# Side-chain swaps in a nanobody against a PilZ domain protein

The surface covered by the nanobody consisted of a few strands and their neighbouring loops on a PilZ domain-containing protein from Microbacteriaceae. It offered proline and leucine side chains, exposed backbone and an arginine. All structures and binding outcomes described here came from computation, and none was measured in an experiment.

Target sequence: MTTTRPDEIRPDKATPTEPLAYPVPFLFDRSAPPRYRLRNASLETLTGIRFSLLGAGSMPVQAPITLGPGETAEIRIHGNDLARSTVLVVRWHRDNGDEYLWRASF

Starting nanobody: DVQLVESGGGLVQAGGSLRLSCAASGFTFSNYIMYWGRQAPGKGREWVSGISWDGSKTAYASSVKGRFTISRDNAKNTLYLQMNNLKPEDTALYYCAKVDLGDGANEYWGQGTQVTVSS

Predicted complex (target, then binder):
């Protein structure tokens, strides 16, 4: 029998489709605008990492990136009042190929 | 309250070894990924190594891989970092950290333990 992973939570089995609990693996450092940092706080390599904005603001177009455990990406995002007007959308793949999305507030 | 208390730092000659310990309390230690990080004078914090809740998966920064070994003893609520073949550039204040993943992930860390590597 295999060990239970502590960062995956399985809800009850009452429904036909059970959500897969997978905690967001990123630490988002907002302390030095317009410079933002995203660190992969998991122990797996995350690939196909892409950024977009929902709402106001601007950032350069970037190719998808890969972050190994503990690695950091720097993102320059410009805008007025991003905390009220904008969400950073982060997409990535885990090593099993599944794609995930996180809506990060400023 | 989460408490992390680092120990085992000191002054050591280049090529030497040290073993750091981190005593954890205030949370269920065996449920969490744990990290070591460090901060050299005049620099920001650098991630050094991480270990899964059961110890089965580890990861290292390239600057320490092959020289440092992270481990944990869940029965003693203690995290370890074995540091071998130390270099002057390893001189830093070393922290352990509890990583709380999820929406708005957070790190909780202690005061740190000083490691000074002399030539």

Residues were numbered sequentially along each chain, without an antibody scheme. In the starting design, the binder's I33 and Y35 (CDR1) met target L43 and A41, while its W47 (framework) and A59 (CDR2) lay against target P69. CDR3 ran along target P23 to L27 and also reached target R39, A41 and W102. Each step applied one or two swaps to the incumbent, the best design so far, and was judged against it.

## CDR2 and CDR3, facing target L43 and L27

Step 1 combined W to G at position 53, which had no steady target contact, with A to P at position 105, which rested on target L27. Predicted binding was unchanged, and the incumbent stayed. The binder shifted and its P105 only grazed L27, suggesting that neither original side chain was essential in this design.

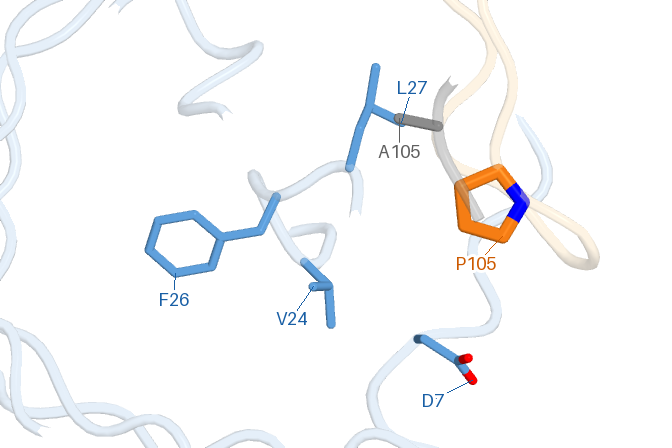
A to P at position 105 near target D7, V24, F26 and L27, with the old side chain gray, the new one orange and target residues blue. Each close-up shows one of several predicted models, with close polar atoms joined by dashes; the description keeps to bonds found in a majority of the models.

Step 2 swapped I to M at position 51, which had only brushed target L43. The variant scored level with the incumbent and was set aside. Although the pose moved, methionine remained just as peripheral.

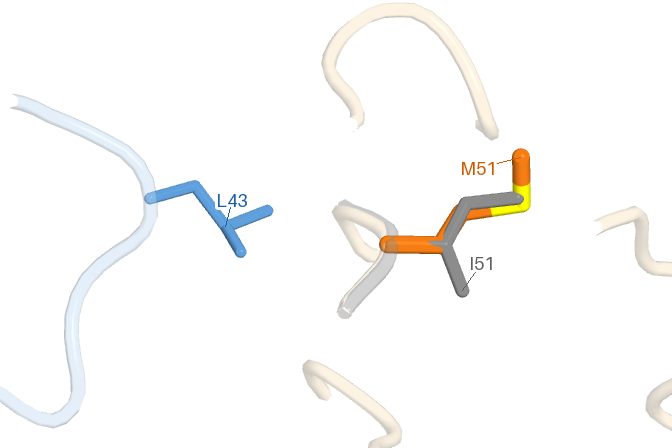
I to M at position 51 near target L43, with the old binder laid onto the new pose.

Step 3 paired G to S at position 102 with E to Q at position 107. The glycine had shared a backbone hydrogen bond with target V24, and the glutamate had lain against target L27 while forming a salt bridge with target R39. Predicted binding was reduced, and no reliable pose emerged. Losing the charge opposite the arginine was a plausible cause, but the swaps were not separated.

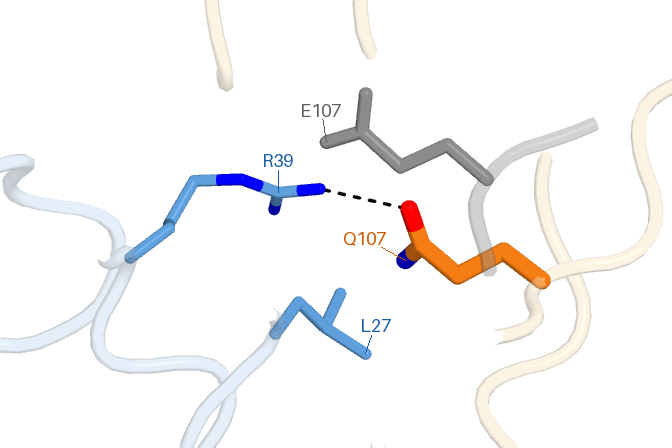
E to Q at position 107, with target L27 and R39.

Step 4 swapped G to W at position 50, which had lightly touched target L43. The variant scored far below the incumbent and could not be placed with confidence. An indole ring probably needed more room than the glycine site offered.

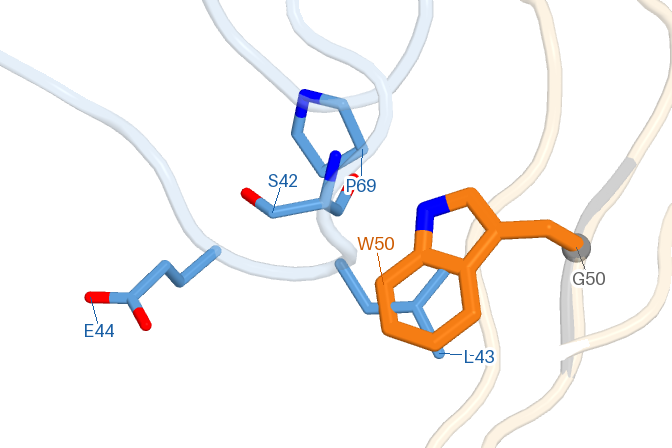
G to W at position 50, laid onto the earlier pose beside target S42, L43, E44 and P69.

Step 5 changed the same glycine, G to R at position 50, along with W to S at position 53, which lacked a steady partner. The pair was predicted to weaken binding greatly, and again the pose was uncertain. The serine's share was unknown, but both variants at position 50 were consistent with crowding by a large side chain.

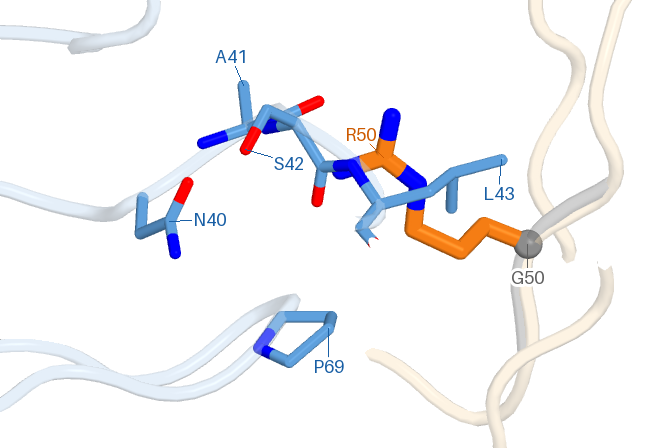
G to R at position 50, laid onto the earlier pose beside target N40 to L43 and P69.

Step 6 swapped K to I at position 57, where lysine had skimmed target L43 and E44. Predicted binding stayed about the same, so lysine remained. Isoleucine settled against L43 in a shifted pose, but the added nonpolar contact brought no evident benefit.

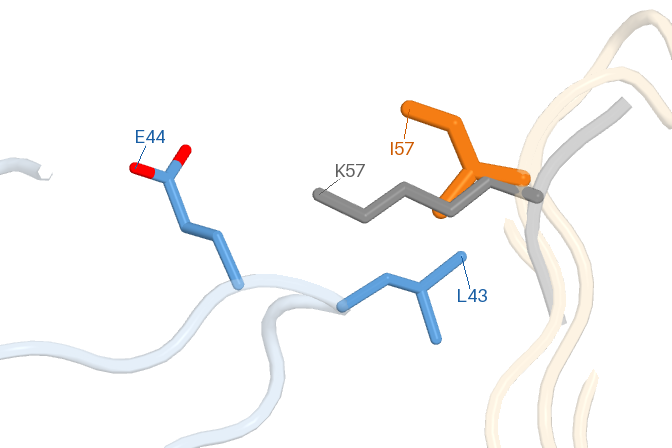
K to I at position 57, with target L43 and E44.

## The CDR3 tip and the target's prolines

Step 7 swapped G to W at position 102, the binder's backbone partner for target V24. The variant scored alongside the incumbent and was not kept. In a shifted pose, the tryptophan hydrogen-bonded to the backbone of target T4 and lay against target T4, R5, P6 and P23. These contacts may simply have offset the lost bond to V24.

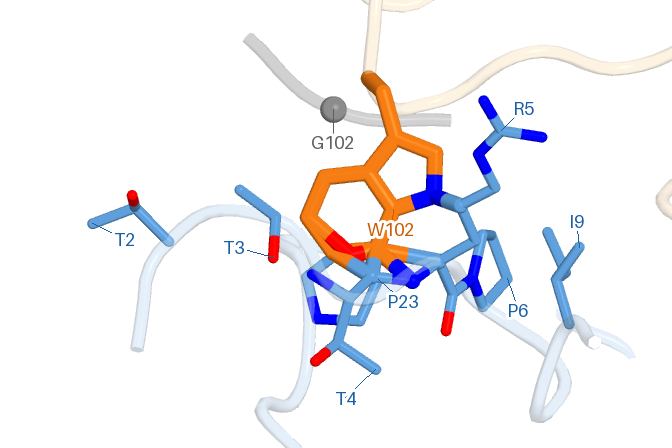
G to W at position 102 near target T4, R5, P6 and P23, with the old binder laid onto the new pose.

Step 8 swapped L to F at position 101, where leucine had sat against target P23, P25 and A41. This was predicted to strengthen binding, and the variant became the incumbent. The pose adjusted, but phenylalanine kept the same partners. Aromatic rings stack well on prolines, so its broad face probably fitted this patch better.

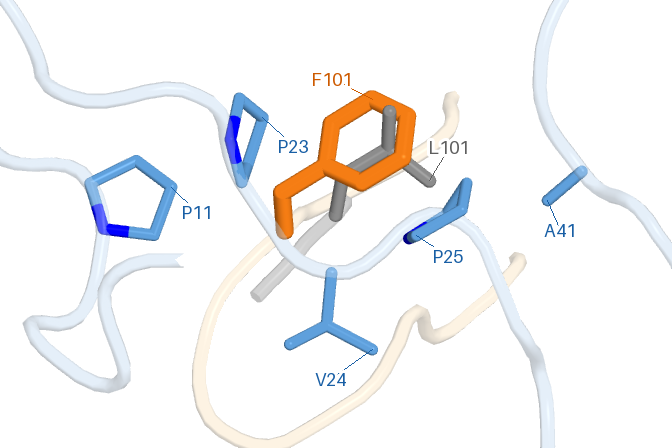
L to F at position 101 near target P23, P25 and A41, with the old binder laid onto the new pose.

## Around target A41 and L43

Step 9, made on the F101 design, swapped S to M at position 52, which had scarcely reached target L43. Predicted binding was unchanged, and serine stayed. Methionine made fuller contact with L43, but as at position 57, covering more of that leucine seemed to add little.

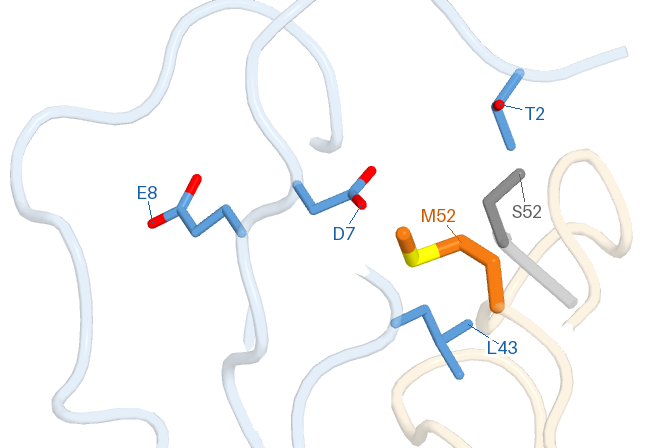
S to M at position 52, with target T2, D7, E8 and L43.

Step 10 joined A to L at position 59, which rested on target P69, with D to H at position 103, which hydrogen-bonded to target W102. The variant was predicted to bind more weakly. Leucine touched both target L43 and P69, whereas histidine found no steady partner. The pose moved, and binder Y35 left target A41 for a hydrogen bond to target R39. The lost aspartate bond may have been responsible, although neither swap was tested alone.

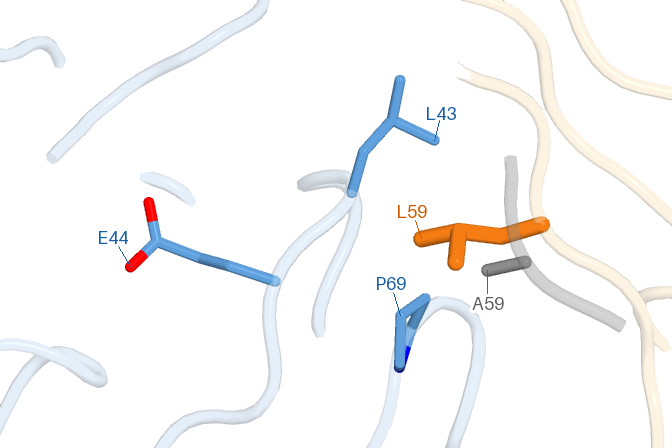
A to L at position 59, with target L43, E44 and P69.

Step 11 swapped V to Y at position 99, which had been in marginal contact with target A41. It scored below the incumbent. Tyrosine pressed against target L27 and A41, but the binder shifted, losing the hydrogen bond from its D103 to target W102 and the backbone bond from its A105 to target F26. The larger ring probably pushed CDR3 out of alignment.

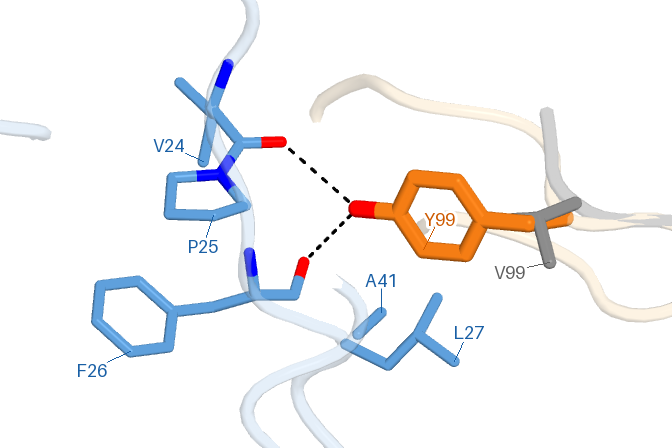
V to Y at position 99 near target F26, L27 and A41, with the old binder laid onto the new pose.

Step 12 combined N to S at position 31, which had no stable contact, with S to I at position 52, at the fringe of target L43. Predicted binding held level, and neither swap was retained. Binder S31 remained unengaged, while I52 leaned on L43 much as methionine had.

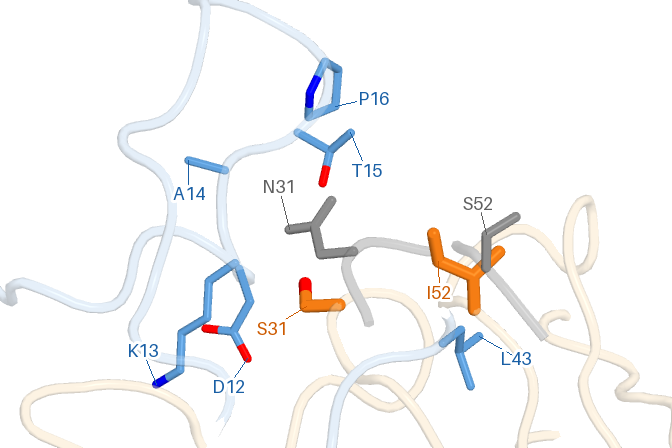
N to S at position 31 and S to I at position 52, with target D12 to P16 and L43.

Step 13 replaced the same serine near target L43, swapping S to K at position 52. The variant scored about the same as the incumbent, which stayed. Lysine formed a salt bridge with target E18, perhaps gaining no more than it cost to draw both charges away from water.

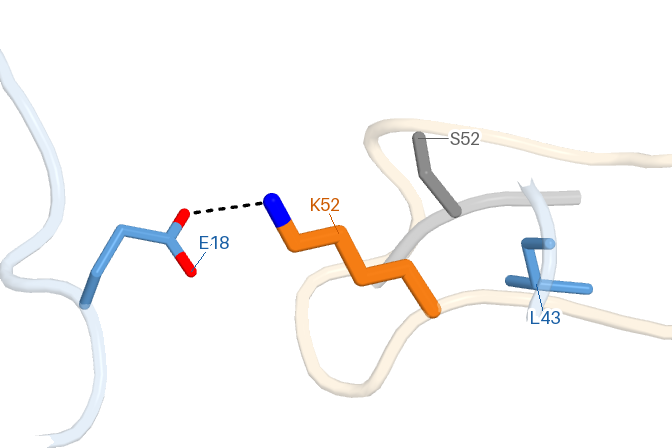
S to K at position 52, with target E18 and L43.

Step 14 swapped I to E at position 33, where isoleucine had lain against target L43. Predicted binding was improved, and E33 joined F101 in the incumbent. Glutamate kept the L43 contact, while binder Y35 traded its contacts with target A41 for a hydrogen bond to target R39. That trade had also accompanied the decline in step 10, so the contacts did not clearly explain the gain.

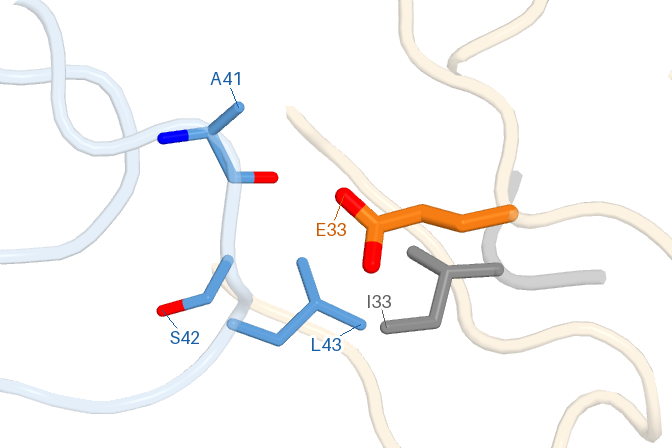
I to E at position 33, with target A41, S42 and L43.

Step 15 paired N to I at position 31, now just within reach of target D12, with E to K at position 33, which touched target L43. Predicted binding was sharply reduced. In a shifted pose, isoleucine met target P16, lysine only grazed target S42, and binder Y35 returned from target R39 to A41. The charge reversal and the lost L43 contact were plausible causes, though the isoleucine could not be excluded.

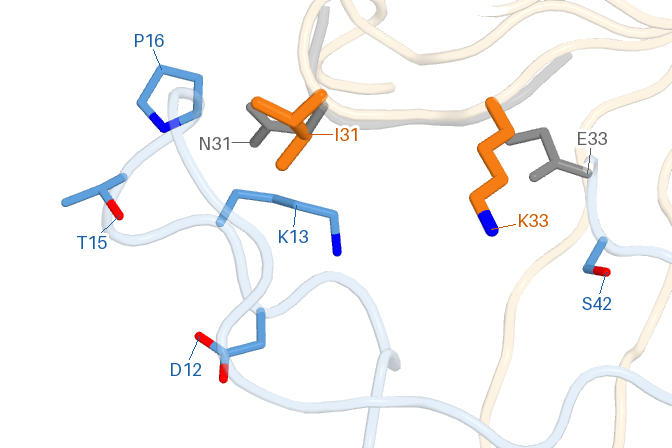
N to I at position 31 and E to K at position 33 near target D12, P16 and S42, with the old binder laid onto the new pose.

## CDR3 and CDR1, around target L27, R39 and A41

Step 16 swapped G to N at position 104, which had sat loosely by target V24, F26 and W102. This was predicted to weaken binding. Asparagine hydrogen-bonded to target R30 and binder V99 met target L27, but the shifted binder lost the backbone bond from its A105 to target F26. Glycine probably allowed a loop shape that supported this pairing.

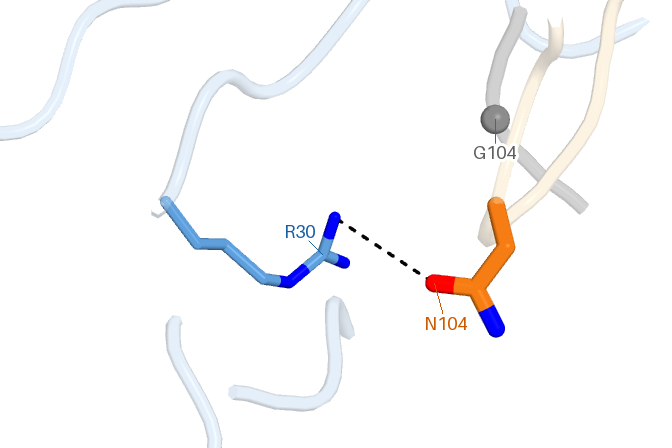
G to N at position 104 near target R30, with the old binder laid onto the new pose.

Step 17 combined E to V at position 33, beside target L43, with F to Y at position 101, on target P23, P25 and A41. The variant scored below the incumbent. Both residues kept those partners, and tyrosine added contact with target I9 and a hydrogen bond to the A41 backbone. Binder Y35 again moved from target R39 to A41. Either removing the glutamate or burying a hydroxyl could have outweighed the extra contacts.

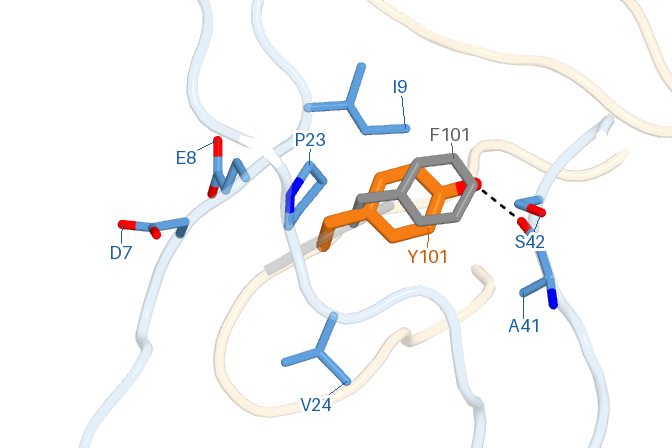
F to Y at position 101, with target I9, P23, V24 and A41.

Step 18 swapped E to D at position 107, shortening the side chain that lay on target L27 and paired with target R39. The variant was predicted to bind far more weakly. Aspartate held the salt bridge but lost L27; the pose shifted, binder A59 met target L43, and binder D103 lost its bond to target W102. In this background, the shorter reach may have pulled CDR3 out of place.

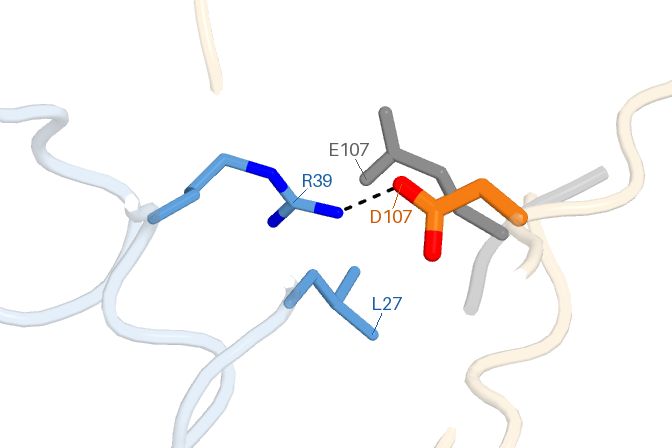
E to D at position 107, with target L27 and R39.

Step 19 combined E to Q at position 33, against target L43, with E to D at position 107, against target L27 and R39. The pair was predicted to strengthen binding and gave a new incumbent. Glutamine kept L43 and hydrogen-bonded to the backbone of target A41, aspartate held both L27 and R39, and binder W53 reached target P6. Only position 33 differed from step 18, so glutamine accounted for the reversal, perhaps because its amide, unlike a carboxylate, could donate a hydrogen bond and steady the pose. Whether aspartate itself helped remained unknown, since Q33 was never tried with E107.

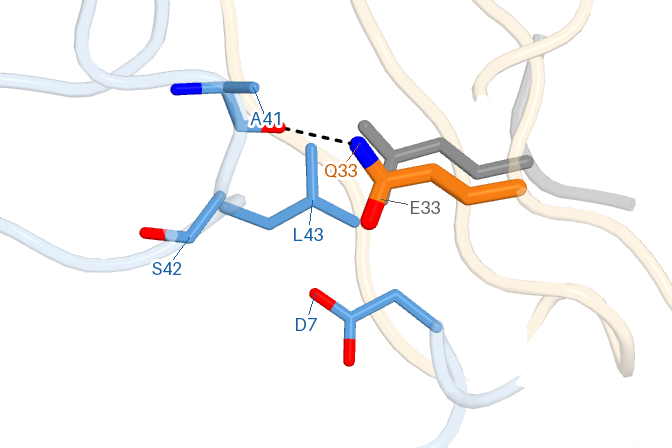
E to Q at position 33, with target D7, A41, S42 and L43.

## The whole interface

The best design was that of step 19, carrying Q33, F101 and D107. It scored far above the start, and its interface was predicted with confidence.

Final nanobody: DVQLVESGGGLVQAGGSLRLSCAASGFTFSNYQMYWGRQAPGKGREWVSGISWDGSKTAYASSVKGRFTISRDNAKNTLYLQMNNLKPEDTALYYCAKVDFGDGANDYWGQGTQVTVSS

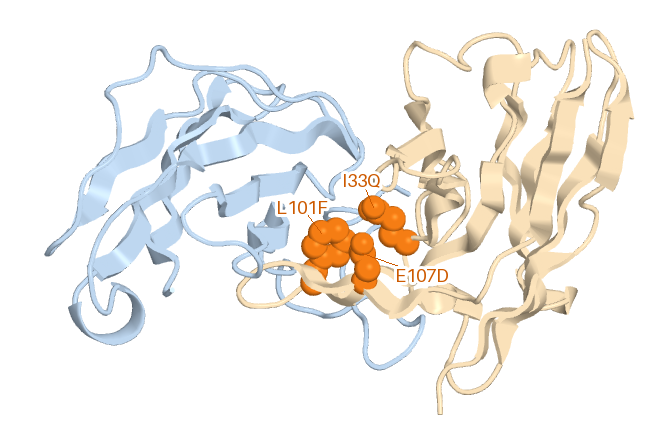
The final complex, with the target pale blue, the binder pale orange and the side chains that differ from the start as orange spheres.

The predictions favored a binder with phenylalanine at position 101, covering target P23, P25 and A41, and glutamine at position 33, touching target L43 while bonding to the A41 backbone. They favored an acid at position 107 opposite target R39, with aspartate succeeding only alongside Q33. CDR3 fared best when its D103 bonded to target W102 and its A105 backbone paired with target F26. Binder Y35 on target R39, W47 and A59 on target P69, W53 on target P6 and D7, and K57 on target L43 completed the interface.

The predictions disfavored bulky residues at binder positions 50 and 99, asparagine in place of G104, and the variant with lysine at position 33. Extra contacts from positions 52, 57 and 102 made little difference, and new contacts did not make up for losing the hydrogen bonds to target F26 or W102.